Tuning an antibody against an Oricola NIPSNAP family protein

The target is a NIPSNAP family protein from Oricola. Its site is a mostly helical surface, with a short stretch of loop, where charged and nonpolar side chains lie close together.

Target sequence: MLYEMRVYEHVEGCADKVRQRFIEEVVPRLPGHGIELLGVFTDADSGMLTYLTRYEDEEARDKAWASFGGDEGWKAAKAASEANGPLIAKQHKTVLKPLVPGLPNS

Starting antibody Fv: VH: QVQLQQSGAELMKPGASVKISCKATGYPINYIYLAWVKQRPGHGLEWIGEILLIIGETNYNEKFKGKATFTADTSSNTAYMQLSSLTSEDSAVYYCARLSYASPERNYWGQGTTLTVSS VL: DIQMTQTTSSLSASLGDRVTISCRASQDIRNELNWYQQKPDGTVKLLIYYASKLQSGVPSRFSGSGSGTDYSLTISNLEQEDIATYFCQQFYRLPFTFGGGTKLEIK

A model of the two together, with the target as the first chain:
């Protein structure tokens, strides 16, 4: 099993929009692309969106995100929500190894 | 295309409570901000508040705190708004609507529910 | 709260006319503004989102413009089915707020 943490640095003033788009447009689509979501959080100070995913292996992760990136519904939602410019300034992606058995499941 | 179907018109007496329903078809309500909007004759539209069920978030317009309470039932894909301690000022048409912060092109409105409060 | 003002509450026009409905925000809303059509039967439909983007299925005779605090909805070549009340709505900050509406009538 491969675990990955992603952190979105939002554009100034866009924290709520990043969170809303993730909940409305990303979360419901993830299972259809083979992406298992374990938890979704916001940083208590910065409001940065942070979430954990799990995959069989690195190849499964890469295929899953390529499949998600090609989703026509997602592409349309991204384009519409970014009519005034991008919502996310930077993404941080960190591959994780589980240390303690029984990590959170979503 | 997602549709929102609201319960029928209500005739109520002052002091009573009423519960208006909003059934979504074609999309799970747990992933959308479902808003409630009040329209009085000769007045504009007022946003009462919203619920986002998946994270348990409710946001009420300060004007309607204590008046309106939002709930939902995912098994029937139905949202509810309860209005308490009714007065003639509560007589209005009430809409449920999907009102998105980032993706407004997905916004949809129910057909409206007329509430009449009279003695 | 952000106040949305539509100074014209009622507007009369003839079929084929071009009409413009104005909406002013009490502060910069960064083009986070929707236009809605409310038919006489109470049905509400989104026409324009993000100030200028035409909603799918809405005729191209509808257009939106503006920025900052000043926004407009334009209807070209007015048709009978355009008899309705038109509302602007900001979604920049909670609580969401609406203009008072502009009722469009045919002469």

All structures and outcomes here are computed predictions, untested by experiment. Antibody residues are marked heavy or light and numbered sequentially along each chain; unmarked residues belong to the target. The starting antibody is the current lead until a candidate displaces it.

1. Should light Arg30Val be considered a downgrade from the current lead? Result: No, it is predicted to be a lateral move. This CDR-L1 position hydrogen-bonds to Asn84 through its backbone, which valine does equally well, so the side chain probably matters little. The swap is not kept.

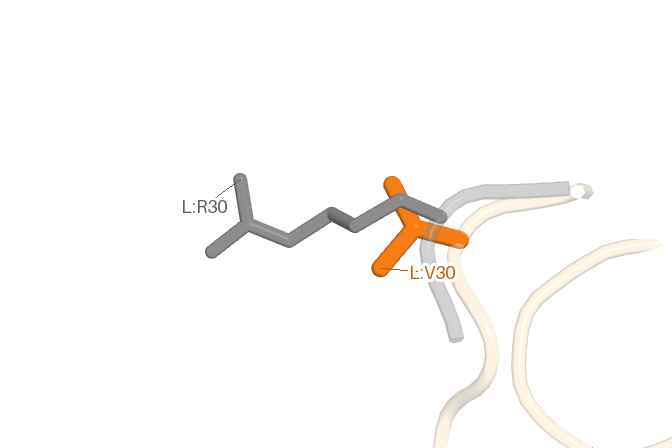
Light Arg30Val, with no target residue near enough to draw; close-ups show old side chains in gray, new ones in orange and target residues in blue. Each close-up shows one of several predicted models, with close polar atoms joined by dashes; a bond that most other predictions lack is treated as absent in the text.

2. Would heavy Ser103Thr hurt how the antibody sticks? Result: No, it is predicted to help. In CDR-H3, serine only grazes the target, whereas threonine hydrogen-bonds to Glu25 and rests against Glu25 and Ala77. Its extra methyl group plausibly fills space and steadies the hydroxyl. This candidate becomes the current lead.

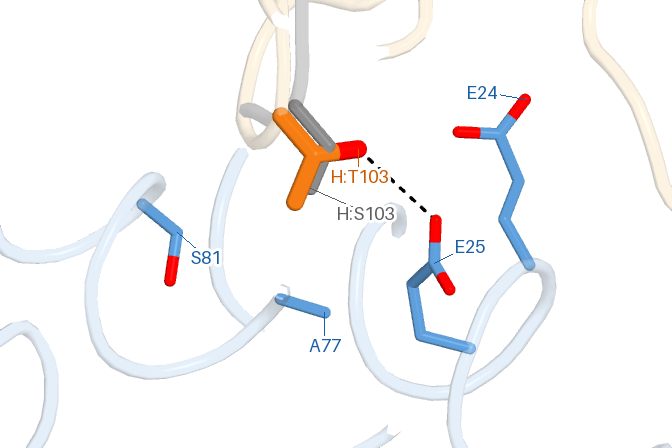
Heavy Ser103Thr beside Glu24, Glu25, Ala77 and Ser81.

3. Is light Asn31Met with light Tyr49Trp an improvement? Result: No, predicted binding is on par. Methionine gives up asparagine's faint contact with Asn84, while the framework tryptophan lies against Ala80 as tyrosine does. Heavy Tyr27 and heavy Glu105 lose contacts, and heavy Tyr101 gains one with Lys17. Neither swap is kept.

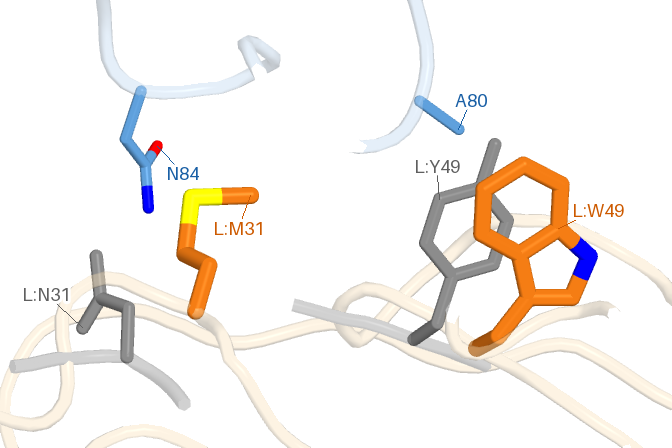
Light Tyr49Trp and light Asn31Met with Ala80 and Asn84.

4. Would heavy Glu57Gln with heavy Glu105Asn help or hurt? Result: Help, by prediction. The CDR-H2 glutamine forfeits a salt bridge to Arg19, and the CDR-H3 asparagine preserves contact with Ala80. Elsewhere, heavy Ala102 meets Gln20 and light Tyr50 hydrogen-bonds to Lys17. These indirect gains may outweigh the lost bridge, but neither swap can be credited alone. Both carry forward.

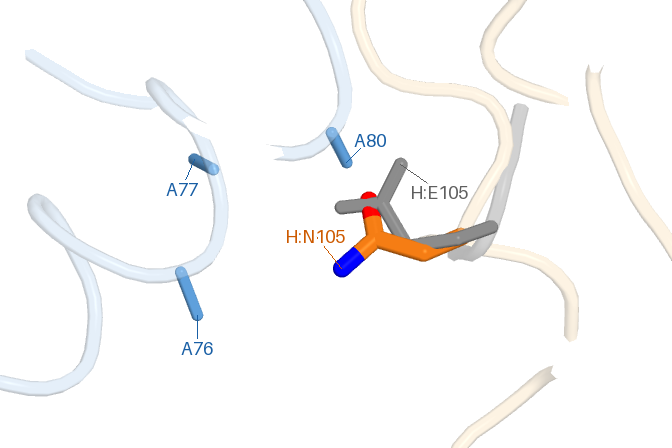
Heavy Glu105Asn near Ala76, Ala77 and Ala80.

5. Does heavy Ile55Leu with light Glu32Asp raise binding? Result: It is predicted to. The CDR-H2 leucine still touches Ile23, and the shorter CDR-L1 acid still pairs with Lys17. Light Tyr50 shifts from Asn84 to Ser81, while light Arg30 and heavy Ala102 lose contacts. None of this clearly explains the gain. Both swaps join the current lead.

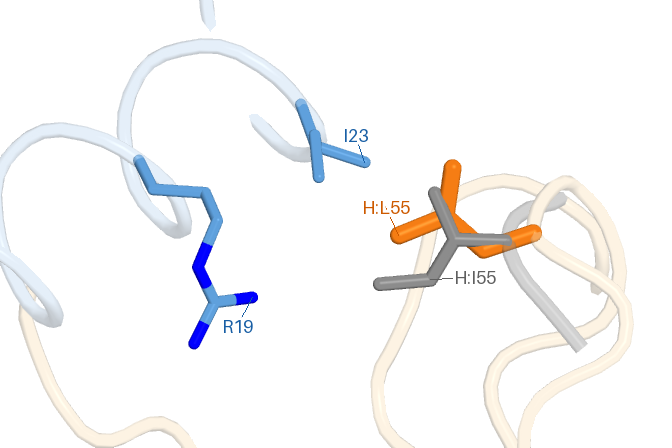
Heavy Ile55Leu beside Arg19 and Ile23.

6. Is heavy Tyr33Phe with light Arg93Ser a downgrade? Result: Yes, a predicted downgrade. Phenylalanine keeps the CDR-H1 ring against Gln20 and Glu24 but lacks the hydroxyl that bonds to Arg19, and heavy Leu55 slips off Ile23. Light position 93 has no lasting contact either way, so the hydroxyl is the likelier cause, though it is not isolated. Both swaps are dropped.

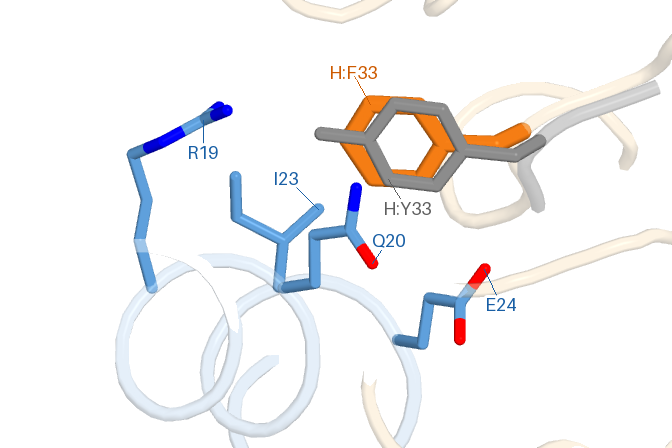
Heavy Tyr33Phe among Arg19, Gln20, Ile23 and Glu24.

7. Would light Asp32Ser weaken the antibody's hold? Result: Yes, it is predicted to. Aspartate forms a salt bridge with Lys17, whereas neutral serine makes no stable contact. Gains elsewhere, including heavy Tyr101 against Lys17, apparently cannot replace the charge pair. Aspartate stays.

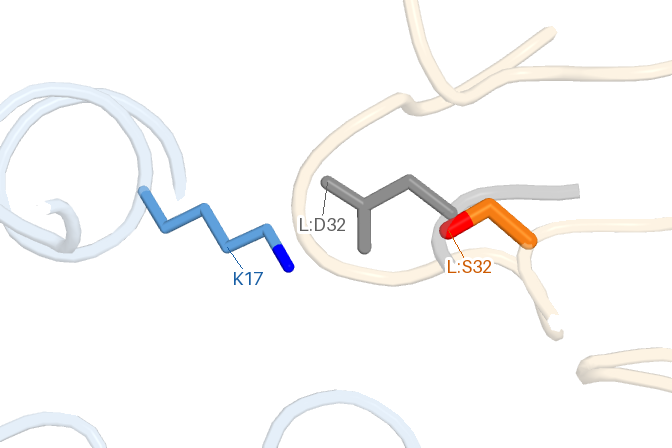
Light Asp32Ser beside Lys17.

8. Does heavy Thr103Ser improve on the current lead? Result: No, it is a predicted step backward. Returning to serine loses the Glu25 hydrogen bond and the fit against Ala77, although light Tyr50 gains contacts. This supports the methyl group's proposed role, and threonine stays.

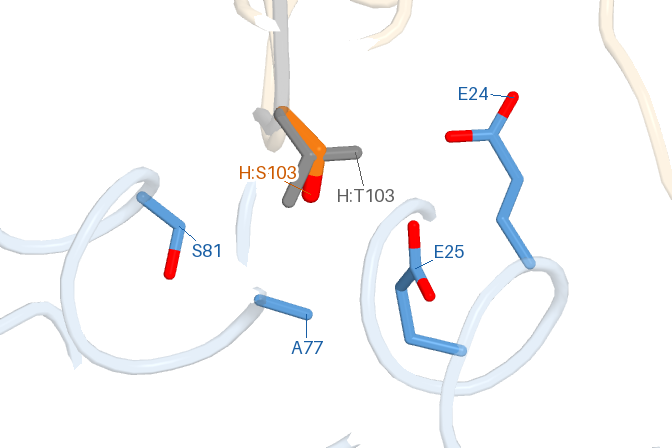
Heavy Thr103Ser with Glu24, Glu25, Ala77 and Ser81.

9. Would heavy Tyr33Phe with heavy Tyr101Arg help or hurt? Result: Neither, as modelled. Phenylalanine again loses the Arg19 hydrogen bond. The CDR-H3 arginine retains tyrosine's Gln20 contacts and adds a salt bridge to Asp16, a side-chain hydrogen bond to Gln20 and a backbone one to Lys17. Gain and loss may cancel. The current lead stands.

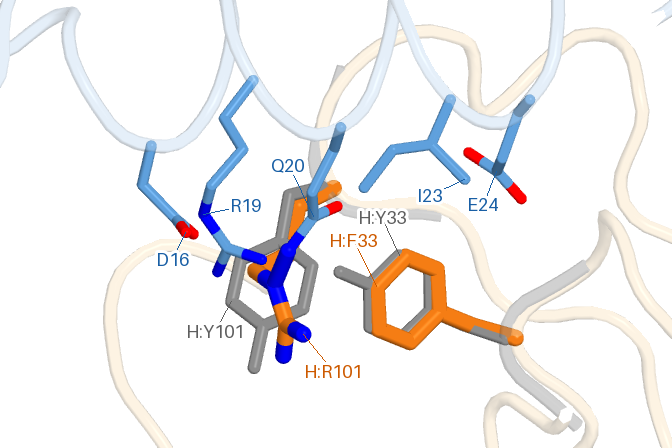
Heavy Tyr33Phe and heavy Tyr101Arg with Asp16, Arg19, Gln20 and Glu24.

10. Does heavy Tyr27Arg with heavy Tyr33Leu raise binding? Result: No, it lowers predicted binding. Arginine keeps the hydrogen bond to the Glu24 backbone but loses the fit against Pro28 and brings positive charge near Arg29. Leucine retains only its backbone bond to Glu24, giving up the Arg19 bond and the ring's packing. Either CDR-H1 change could be responsible, and neither is kept.

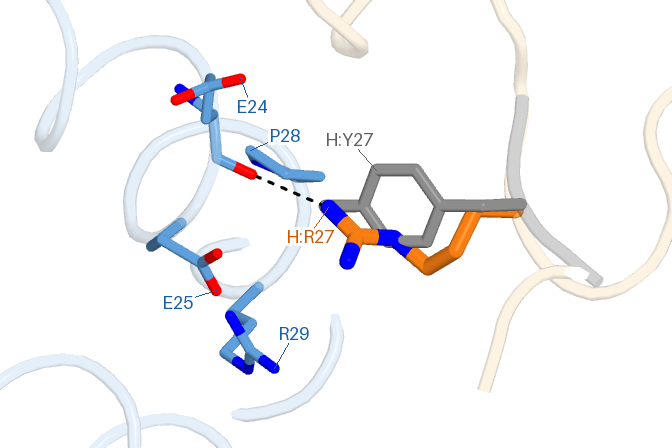
Heavy Tyr27Arg near Glu24, Glu25, Pro28 and Arg29.

11. What is the binding outcome of heavy Thr103Asn with light Asn31Trp? Result: Predicted binding is unchanged. Asparagine trades the Glu25 hydrogen bond for one to the Ala77 backbone and nestles against Glu25 and Ser81, perhaps filling space that serine cannot. Tryptophan makes fuller contact with Asn84, while heavy Arg106 loses its packing against Glu25. The pair is set aside.

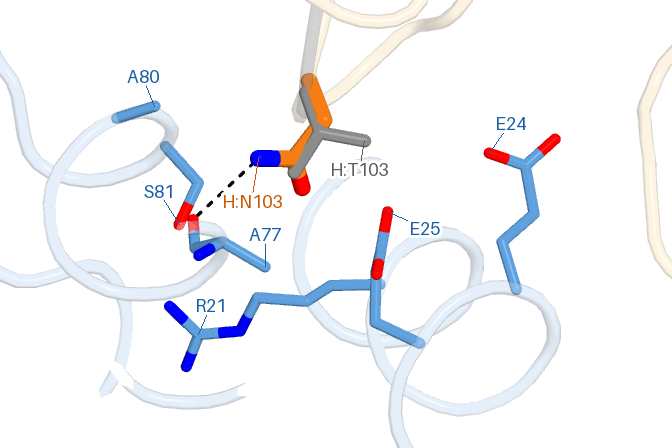
Heavy Thr103Asn among Arg21, Glu25, Ala77 and Ser81.

12. Should light Tyr49Phe count as a downgrade? Result: No, it is modelled as essentially even. Either ring covers Ala80, suggesting that this framework hydroxyl is dispensable. Tyrosine stays.

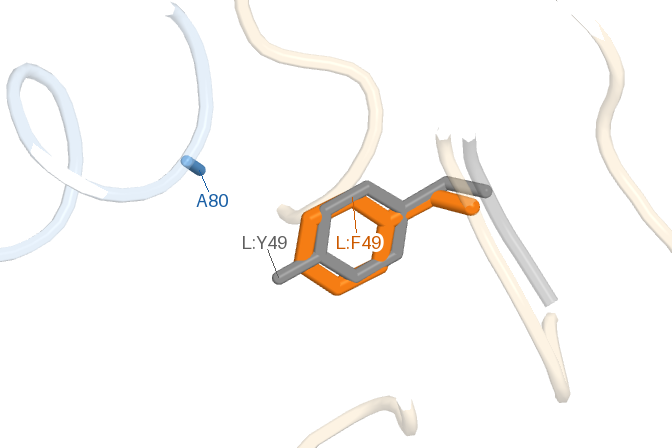
Light Tyr49Phe beside Ala80.

13. Would heavy Ile54Leu with heavy Arg98His hurt binding? Result: Yes, it is expected to. Heavy position 54 only brushes Ile23 with either side chain. In CDR-H3, the shorter, mostly neutral histidine loses arginine's salt bridges to Glu24 and Glu25, and heavy Thr103 also loses its Glu25 bond. Lost charge pairing is the probable cause. Both swaps are dropped.

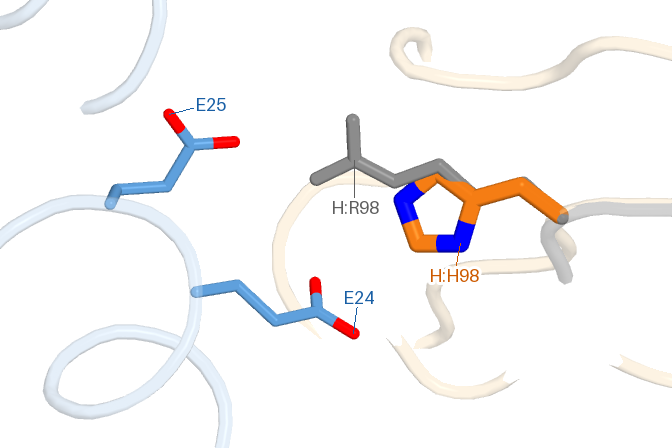
Heavy Arg98His with Glu24 and Glu25.

14. Is heavy Tyr31Ala an improvement? Result: No, it is a large predicted step backward. The CDR-H1 tyrosine covers Val27 and Pro28, a nonpolar patch that alanine hardly reaches. Heavy Leu55, heavy Asn105 and heavy Arg106 also lose contacts, suggesting that this ring helps seat the other loops. Tyrosine stays.

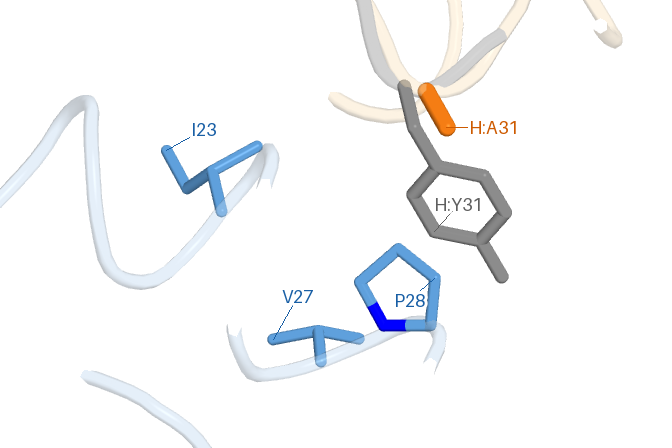
Heavy Tyr31Ala near Ile23, Val27 and Pro28.

15. Would heavy Tyr31Lys with heavy Tyr33Asp help or hurt? Result: Hurt, by prediction. Lysine leaves Val27 and Pro28 uncovered. Aspartate forms a salt bridge with Arg19 and a hydrogen bond with Gln20 but loses the ring's packing, and heavy Leu52 and heavy Leu55 both leave Ile23. The new polar links seem not to repay the lost nonpolar contact. Neither swap is kept.

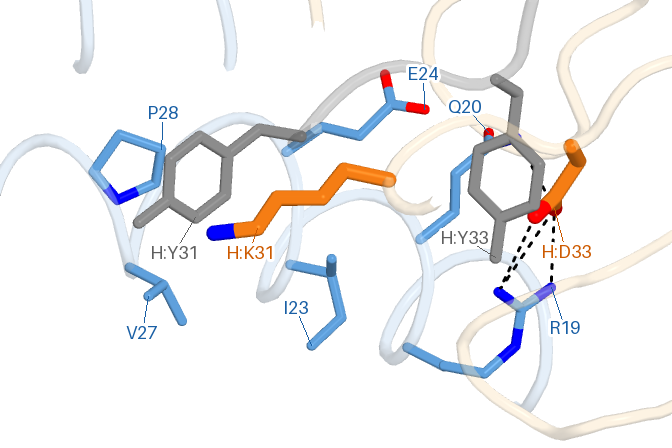
Heavy Tyr33Asp and heavy Tyr31Lys with Arg19, Gln20, Val27 and Pro28.

16. Does light Asp32Glu with light Phe96Thr raise binding? Result: No, predicted binding is flat. Glutamate preserves the Lys17 salt bridge, and light position 96 in CDR-L3 has no persistent target contact before or after. Charge appears to matter more than length at light position 32. The current lead stands.

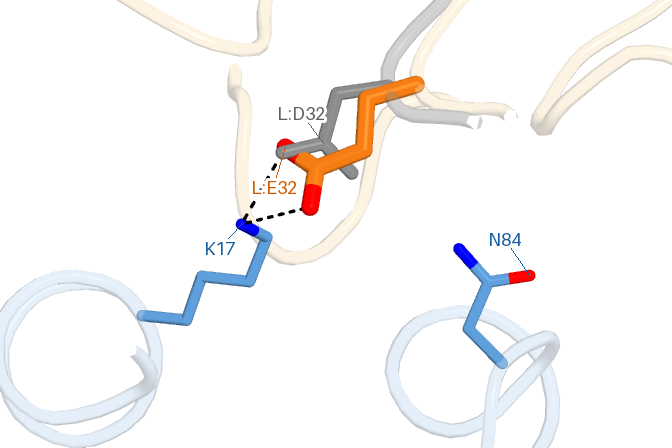
Light Asp32Glu near Lys17 and Asn84.

17. What is the binding outcome of heavy Leu52His with heavy Arg106Tyr? Result: Predicted binding is severely impaired. In the current lead, the CDR-H2 leucine sits against Ile23, while the CDR-H3 arginine pairs with Glu25 and bonds to the Gly73 backbone. The candidate cannot be placed reliably on the target, so its contacts are unknown and neither swap can be singled out. Both are dropped.

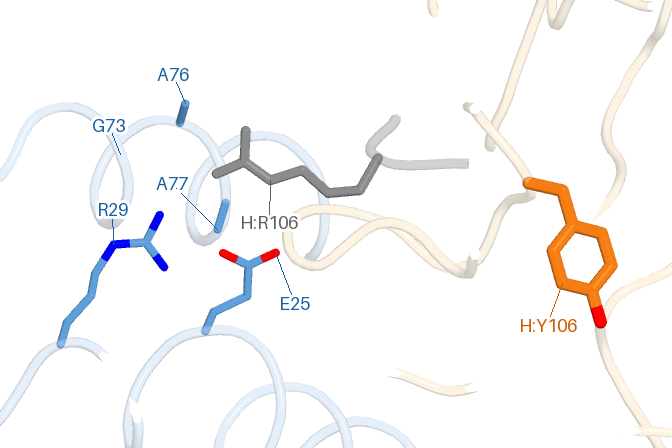
Heavy Arg106Tyr, laid onto the earlier design's pose, with Glu25, Arg29 and Gly73.

The best design overall carries heavy Ile55Leu, heavy Glu57Gln, heavy Ser103Thr, heavy Glu105Asn and light Glu32Asp. It is predicted to bind far better than the start, with a confidently modelled interface.

Final sequence: VH: QVQLQQSGAELMKPGASVKISCKATGYPINYIYLAWVKQRPGHGLEWIGEILLILGQTNYNEKFKGKATFTADTSSNTAYMQLSSLTSEDSAVYYCARLSYATPNRNYWGQGTTLTVSS VL: DIQMTQTTSSLSASLGDRVTISCRASQDIRNDLNWYQQKPDGTVKLLIYYASKLQSGVPSRFSGSGSGTDYSLTISNLEQEDIATYFCQQFYRLPFTFGGGTKLEIK

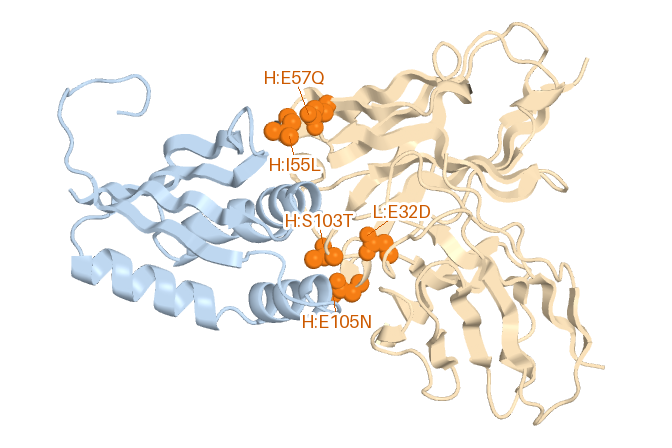
The final complex, with the target pale blue, the antibody pale orange and side chains that differ from the start as orange spheres.

Against this target, the predictions favor an aromatic ring at heavy position 31 over Val27 and Pro28, an acid at light position 32 facing Lys17, and threonine at heavy position 103 between Glu25 and Ala77, where asparagine may also serve. Paired swaps suggest, less firmly, keeping tyrosines at heavy positions 27 and 33, leucines at heavy positions 52 and 55 against Ile23, arginines at heavy positions 98 and 106 by the acidic Glu24 and Glu25 patch, and neutral amides at heavy positions 57 and 105. Light positions 30, 31 and 49 appear tolerant of the swaps tried. The predictions disfavor replacing the CDR-H1 rings with small or charged side chains, shrinking heavy position 103 to serine, and breaking the charge pairs with Lys17, Glu24 and Glu25.